Substitutions in a nanobody against a DUF2442 domain-containing protein

The target is a DUF2442 domain-containing protein from Dyadobacter.

Target sequence: MIDIADDLDRMILDSGLQIRHFGFARDLDLALFILTNKRVITRSLSSFPDLKKAEDYDLDQYRISEMGIHWPELDVDISLRGLLQEEKVLTK

Starting nanobody: EVQLVESGGGVVQPGGSLRLSCVASRIDFEFYFFAWYRQTPGNQRDWLATILPNDTTYYADSVKGRFTVSRDNAKNTVYLQMNSLRPEDTALYYCRDNIKNYWGQGTLVTVSS

A model of the two together, with the target as the first chain:
């Protein structure tokens, strides 16, 4: 059972909003999280040093969960909630 | 396995225009994003343009204002409209998906008088 901590968690759970795909563009220093509602969350790839330094093959080795996206081989976990919260701060 | 097929290349005079197409298959196209690259013999592939699922676009400085990337989700197709072509635009042009990182086989553009 997923705990619902606030309105953002409730929105995510109620809508079924998840990460559908992850992609990156090294030429643009972009990490892109494409959501199931086609919203695109854009971050600097450099803001994730362990992803930036990884080889392309290793960046493709991720798992998506209800809560976020995970690279077990890189020991990186990024939460959907965290991405959405940073999106609000970064767009102020 | 993503399949990408480029087409629309050809021979044009300087100042001319071409529209390249990249048909993608075996993907949920509307959730993918794509980039165009070009390559001359003996050199690495140069990034030209990227288009996101929400139609946000990015361009290399060398082509900004001359090239326009677009997409048609109904046709599973990405386009590169190339205007004001110059001899240095002569290259093999590739599309790439930025989700699974597959490449097409390329389409040749030759700009010469």
């Amino acid at each position: 059972m997923i705990d619902i901590a606030d309105d953002l968690d409730r929105m995510i759970l109620d809508s079924g909003l998840q990460i559908r795909h992850f992609g990156f563009a090294r030429d643009l220093d972009l990490a892109l999280f494409i959501l199931t509602n086609k919203r695109v969350i854009t971050r600097s790839l450099s803001s994730f040093p362990d992803l930036k330094k990884a080889e392309d093959y290793d960046l493709d080795q991720y798992r998506i969960s209800e809560m976020g996206i995970h690279w077990p081989e890189l020991d990186v976990d990024i939460s959907l909630r965290g991405l959405l919260q940073e999106e609000k701060v970064l767009t102020k | 396995e993503v399949q990408l097929v480029e087409s629309g290349g050809g021979v044009v005079q300087p100042g001319g225009s071409l529209r390249l197409s990249c048909v993608a298959s075996r993907i949920d196209f509307e959730f993918y994003f794509f980039a165009w690259y070009r390559q001359t013999p003996g050199n690495q592939r140069d990034w030209l343009a990227t288009i996101l699922p929400n139609d946000t676009t990015y361009y290399a400085d060398s082509v900004k204002g001359r090239f326009t990337v677009s997409r048609d989700n109904a046709k599973n197709t990405v386009y590169l409209q190339m205007n004001s072509l110059r001899p240095e635009d002569t290259a093999l042009y590739y599309c790439r998906d930025n989700i699974k990182n597959y490449w097409g086989q390329g389409t040749l553009v030759t700009v010469s008088s």

The structures and the binding effects described here were all computed with a model; none was measured.

1. The first design carried two substitutions, E30W in CDR1 and N98S in CDR3 (residues are numbered sequentially along each chain). Predicted affinity fell far below that of the starting nanobody, which remained the working design. Before the change, the binder's E30 lay against the target's K38, and the side chain of N98 hydrogen-bonded to the backbone of the target's F24. The model could not place the new pair with confidence, so their contacts cannot be compared. One plausible factor is that tryptophan gave up the negative charge that E30 held near the positive K38, but the two changes were not separated.

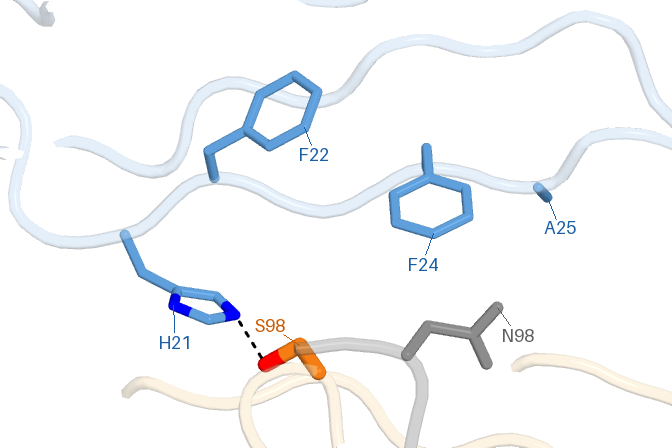
Close-up of N98S, with the old side chain in gray, the new one in orange and target residues H21, F22, F24 and A25 in blue. The close-ups each come from a single predicted structure, whose polar contacts are dashed; some don't hold up in repeat predictions, and the text doesn't count them.

2. E30Y in CDR1 was next combined with Y58F in CDR2. The calculation ranked this design worse, and the working design stayed unchanged. Y30 still packed against the target's K38, and F58 kept the contacts Y58 had made with L28 and L30 on a target strand and its neighboring helix. The recorded loss was nearby, where the binder's D28 no longer packed on the target's H21. Removing a negative charge beside K38 may have contributed, though the pair leaves the blame shared.

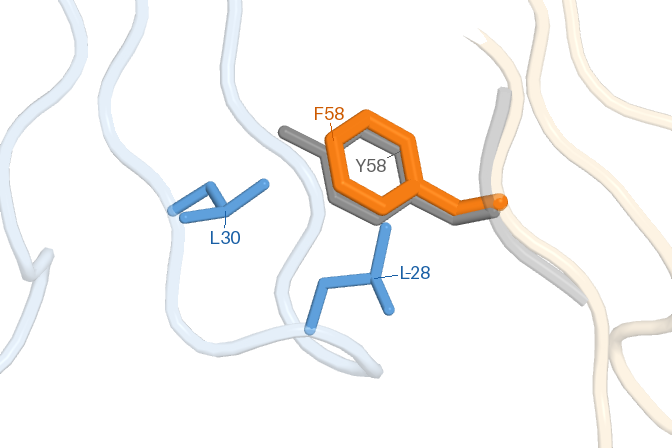
Close-up of Y58F beside target residues L28 and L30.

3. A single substitution followed, Y32D in CDR1. Predicted binding was far weaker, so Y32 was kept. The tyrosine had packed on the target's H21, whereas the shorter, charged aspartate scarcely reached it. The disturbance also spread: D28 lost both its hydrogen bond to H21 and its packing there, and N101 in CDR3 came away from the target's F24. The drop plausibly reflects these neighboring losses as well as the missing aromatic ring.

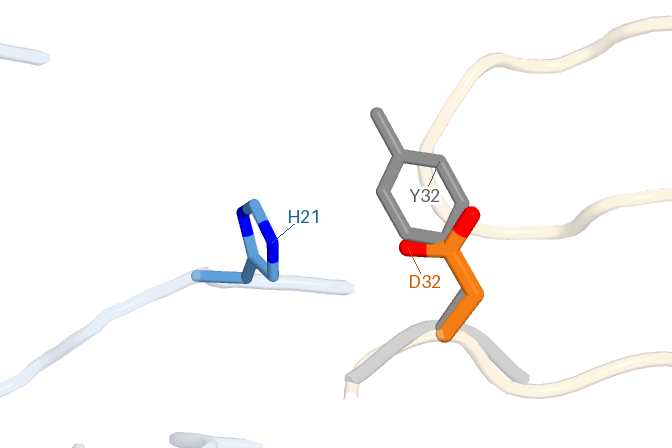
Close-up of Y32D beside target residue H21.

4. P53L, in CDR2, was tried alone. It was favored by the calculation, ranking better than the starting nanobody, and became the new working design. P53 had touched only V40 on a target strand; L53 packed on both V40 and I34. The likely reason is simple: leucine's longer apolar side chain covers more of an apolar patch.

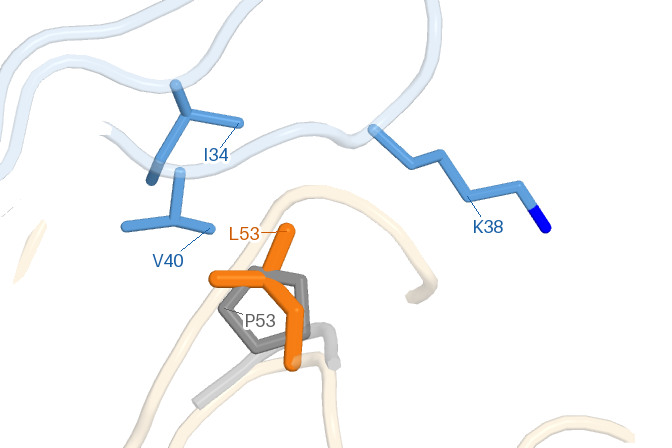
Close-up of P53L beside target residues I34, K38 and V40.

5. With L53 in place, N98G was tested in CDR3. Predicted affinity hardly moved, and the substitution was not carried forward. In the working design, N98 made two hydrogen bonds to the backbone of the target's F24, one from its own backbone and one from its side chain. G98 has no side chain to make the second, and in this model the first was missing too, leaving only slight contact with F22, G23 and F24. L52 also lost its packing on the target's L32. These losses would suggest a penalty, and the contacts do not explain why none appeared.

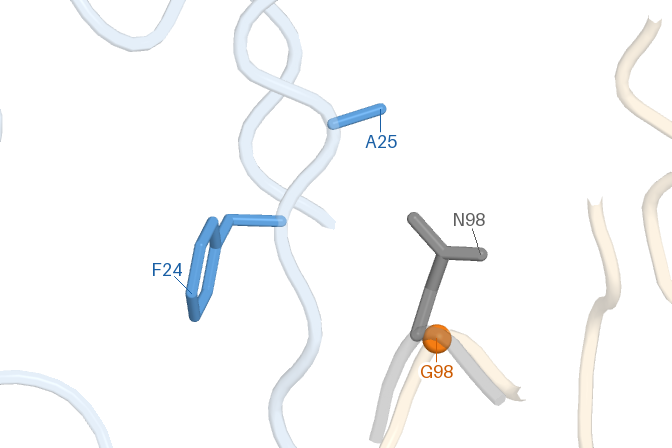
Close-up of N98G beside target residues F24 and A25.

6. Y58H returned to CDR2. This design was predicted to bind about as well as the working design, which was retained. Y58 had packed on the target's L28 and L30; H58 held on to L28 but not L30, and L52 again lost its contact with L32. Histidine is smaller than tyrosine but still aromatic, which may be why it remained tolerable beside L28.

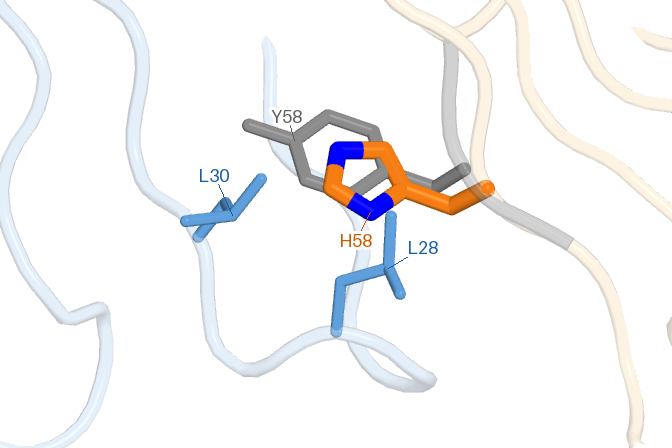
Close-up of Y58H beside target residues L28 and L30.

7. Two CDR3 substitutions, I99V and N101Q, were made together. The design ranked better, and both were carried forward. V99 kept the packing on the target's H21 that I99 had provided. N101 had packed on F24 and hydrogen-bonded to D60; Q101 still packed on F24, but its side chain now hydrogen-bonded to that residue's backbone. Meanwhile the unchanged K100 formed a salt bridge with D60. This pairing of opposite charges may account for part of the gain, but the credit cannot be divided between the two substitutions.

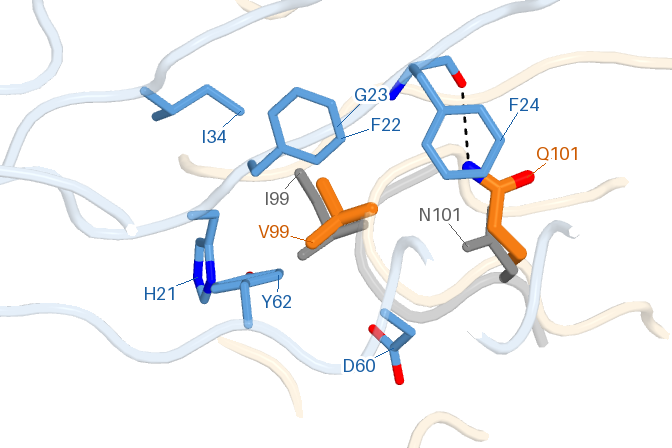
Close-up of I99V and N101Q beside target residues H21, F22, G23, F24, I34, D60 and Y62.

8. D28H and Y32F changed two CDR1 positions at once. Predicted affinity dropped sharply, and neither was kept. D28 had formed a salt bridge with the target's R20 as well as a hydrogen bond and packing with H21, while Y32 had packed on H21. No reliable placement emerged for the new side chains. Histidine cannot supply aspartate's negative charge to R20, which is a reasonable explanation, although Y32F may also have played a part.

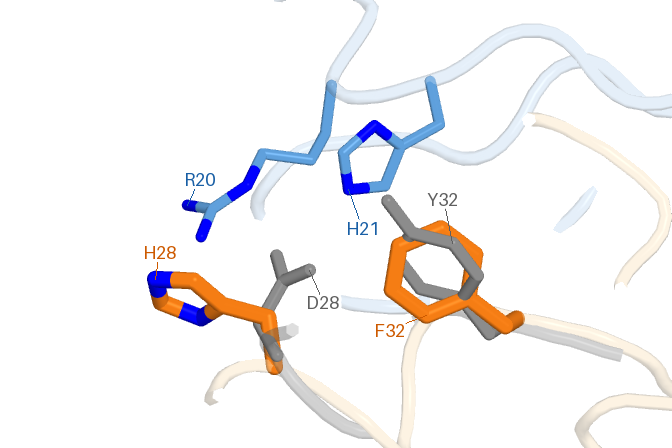
Close-up of D28H and Y32F, with the variant laid onto the earlier design's pose, beside target residues R20 and H21.

9. The next design paired F31I in CDR1 with V99I in CDR3. It was strongly disfavored by the calculation, and the working design stood. F31 had spread across the target's R20, H21, I34, T36 and K38; I31 kept only H21 and K38. I99 made just light contact with F22, G23, I34 and D60, no longer packing on H21. Around them, E30 lost K38, Y32 lost H21 and F33 lost I34. Since the starting nanobody already had isoleucine at position 99, the loss of the broad aromatic ring at 31 is the likelier cause, but this remains an inference.

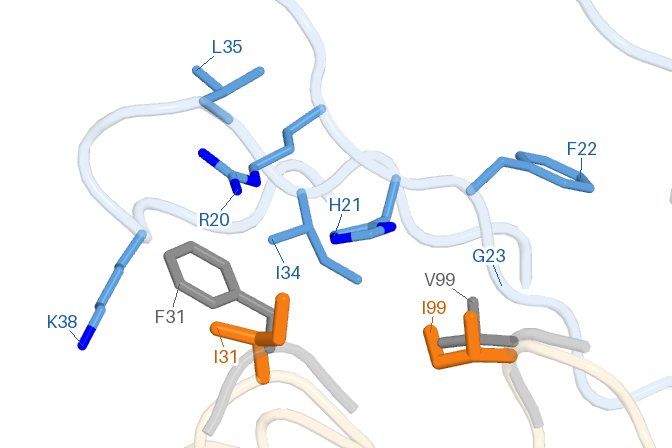
Close-up of F31I and V99I beside target residues R20, H21, F22, G23, I34, L35 and K38.

10. D28W and F33V came as a pair in CDR1. Predicted binding was far weaker, and both were dropped. The substitutions replaced the aspartate that paired with the target's R20 and the phenylalanine that packed on G23, F24, L32 and I34. The model gave no trustworthy position for either new residue. Tryptophan is large but uncharged, and valine is much smaller than phenylalanine, so both original roles were probably compromised; their separate costs are unknown.

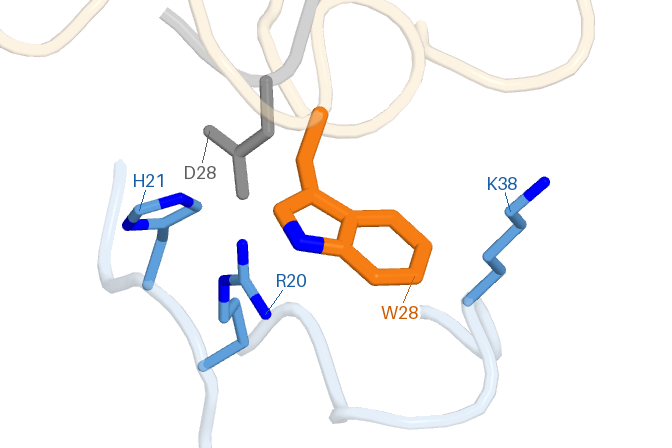
Close-up of D28W, with the variant laid onto the earlier design's pose, beside target residues R20, H21 and K38.

11. In CDR3, R96F was combined with Q101Y. The calculation ranked the design worse, so R96 and Q101 stayed. R96 had formed a salt bridge with D56 on a target helix; F96 found no lasting contact. Y101 packed on the target's F24 and D60 but lost the side-chain hydrogen bond that Q101 had made to the backbone of F24. An uncharged phenylalanine cannot replace arginine's attraction to D56, which probably contributed to the fall.

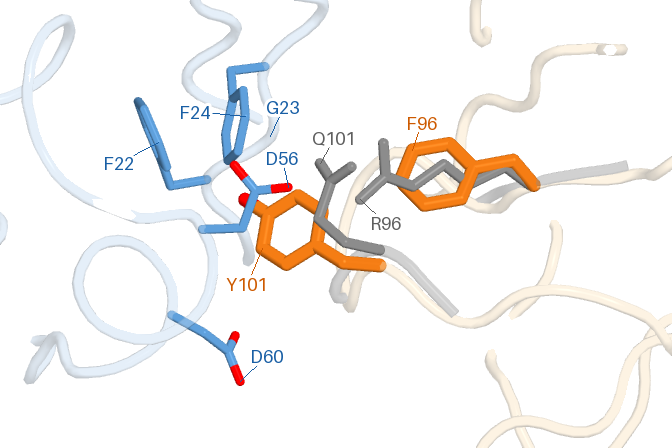
Close-up of R96F and Q101Y beside target residues F22, G23, F24, D56 and D60.

12. Y58Q was tested by itself in CDR2. It was predicted to destabilize the complex severely, and Y58 was retained. Where the tyrosine had packed on the target's L28 and L30, Q58 had no persistent contact. F33, over in CDR1, also lost its packing on G23 and F24. Glutamine is polar and lacks an aromatic ring, making it a poor substitute beside two leucines.

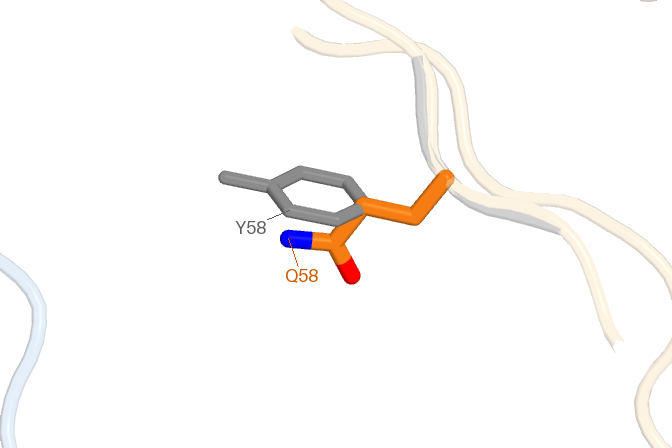
Close-up of Y58Q, with the old binder laid onto the new pose and no target residue near enough to be drawn.

13. F33L in CDR1 and R96N in CDR3 were introduced together. Predicted affinity fell by a large margin, and the working design was unchanged. The pair replaced F33, which packed on the target's G23, F24, L32 and I34, and R96, which held a salt bridge with D56. The new contacts could not be modelled confidently. Asparagine lacks the positive charge needed for that salt bridge, a probable cost, but the contribution of leucine at 33 cannot be separated from it.

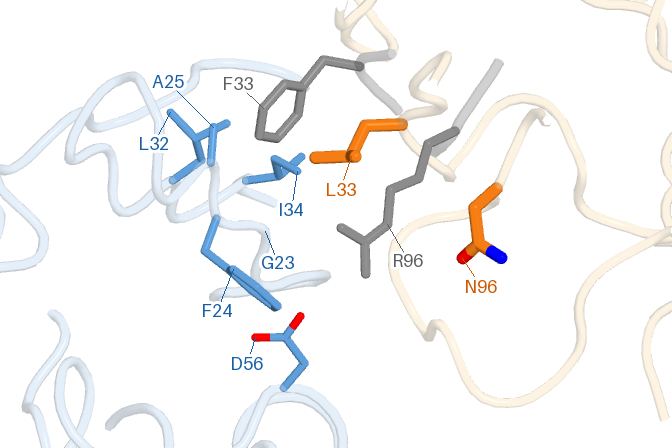
Close-up of F33L and R96N beside target residues G23, F24, A25, L32, I34 and D56.

14. Y58F was now made alone. The design ranked level with the working design, and the tyrosine stayed. F58 packed on the target's L28 and L30 just as Y58 had. The two residues differ only by a hydroxyl group, which therefore seems to matter little here. The result also hints that E30Y was the more costly half of the earlier E30Y and Y58F pair, although that pair was made in a different background.

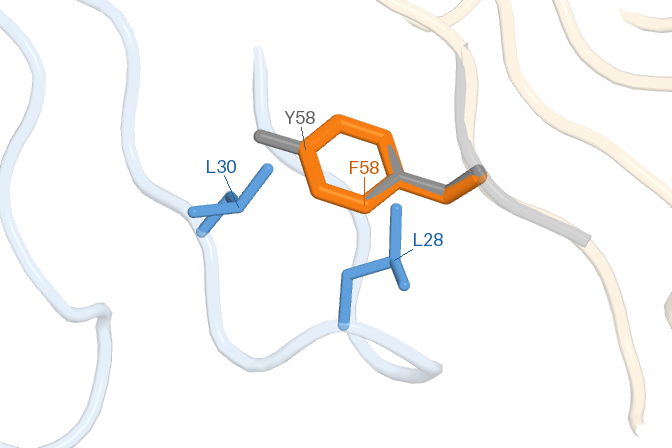
Close-up of Y58F, made alone, beside target residues L28 and L30.

15. F31Y in CDR1 was joined by L53E in CDR2. This design ranked far worse and was set aside. Y31 kept contact with the target's I34 and K38 but lost R20, H21 and T36. E53 still touched V40 but not I34. F33 gained V40 and lost G23, while E30 and Y32 lost K38 and H21 respectively. A charged glutamate is poorly suited to the apolar I34 and V40, a likely contributor, though F31Y changed at the same time.

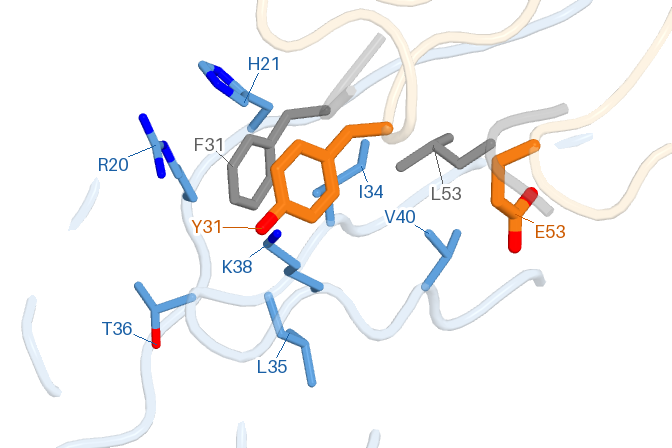
Close-up of F31Y and L53E beside target residues R20, H21, I34, L35, T36, K38 and V40.

16. Two CDR1 phenylalanines were changed together, as F31Y and F33Y. The complex was predicted to be much less stable, and both phenylalanines remained. F31 had covered the target's R20, H21, I34, T36 and K38, and F33 had packed on G23, F24, L32 and I34. No dependable pose was obtained for the tyrosines. Their added hydroxyls make them more polar, which may suit the apolar parts of this surface poorly.

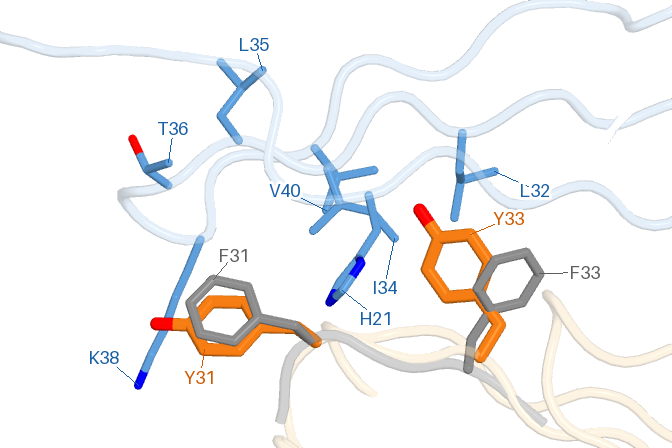
Close-up of F31Y and F33Y, with the variant laid onto the earlier design's pose, beside target residues H21, L32, I34, L35, T36, K38 and V40.

17. F31I was then combined with F33Y. Predicted affinity again fell steeply, and the working design was kept. The same two phenylalanine footprints were at stake, and once more the model offered no confident arrangement of the replacements. Isoleucine removes the aromatic ring at 31, while tyrosine adds a polar group at 33. Either could have hurt, and the contacts cannot say which.

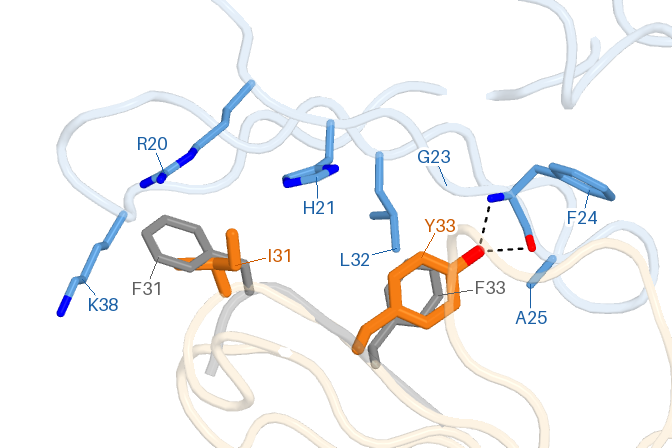
Close-up of F31I and F33Y beside target residues R20, H21, G23, F24, A25, L32 and K38.

18. Y32D in CDR1 was paired with N98G in CDR3. The design ranked better than the working design and replaced it. D32 had no steady contact with the target, so the packing on H21 was given up. G98 lost the side-chain hydrogen bond to F24 but kept the one between the two backbones, and K100 now packed on D60. Y32D alone had been strongly disfavored in the starting nanobody, and N98G alone had made little difference in a later one. Here D28 kept its contacts with R20 and H21, which may be why aspartate at 32 was tolerated, but the contacts do not fully explain the gain.

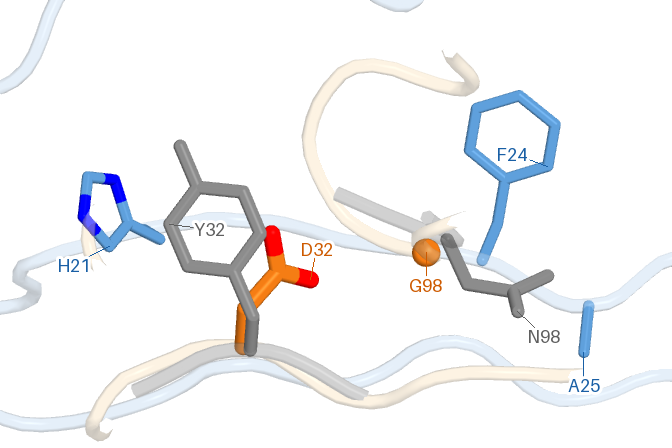
Close-up of Y32D and N98G beside target residues H21, F24 and A25.

This last design was the best overall, and its predicted affinity was far above that of the starting nanobody. It combines Y32D, P53L, N98G, I99V and N101Q.

Best nanobody: EVQLVESGGGVVQPGGSLRLSCVASRIDFEFDFFAWYRQTPGNQRDWLATILLNDTTYYADSVKGRFTVSRDNAKNTVYLQMNSLRPEDTALYYCRDGVKQYWGQGTLVTVSS

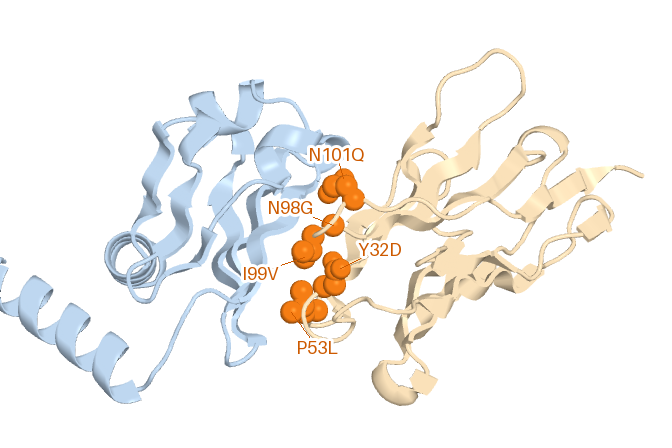
The whole complex, with the target in pale blue, the binder in pale orange and the side chains that differ from the starting nanobody as orange spheres.

What this target wants from a binder

The predictions favor a binder that combines apolar packing with well-placed charges. In CDR1, F31 and F33 appear to carry much of the interface. Phenylalanine suits both: every design that replaced either one ranked far worse, though always with a second substitution. D28 should stay negative to pair with the target's R20; histidine and tryptophan were both disfavored there, again in pairs. A negative residue at 30 also seems to suit K38.

In CDR2, position 58 needs an aromatic side chain against L28 and L30. Tyrosine, phenylalanine and histidine ranked about equally, while glutamine was strongly disfavored. Position 53 favors leucine, which reaches I34 and V40; glutamate there is best avoided, although it was tested only alongside F31Y.

In CDR3, R96 should keep its positive charge for D56, and K100 offers a similar match for D60. Glutamine at 101 and valine at 99 were favored together, so their separate merits are unknown. Position 98 tolerates glycine, and its backbone can still bond to that of F24. Position 32 depends on its surroundings: aspartate was strongly disfavored in the starting nanobody but accepted alongside G98 in the best one. That is a reason to retest a substitution when the design around it has changed.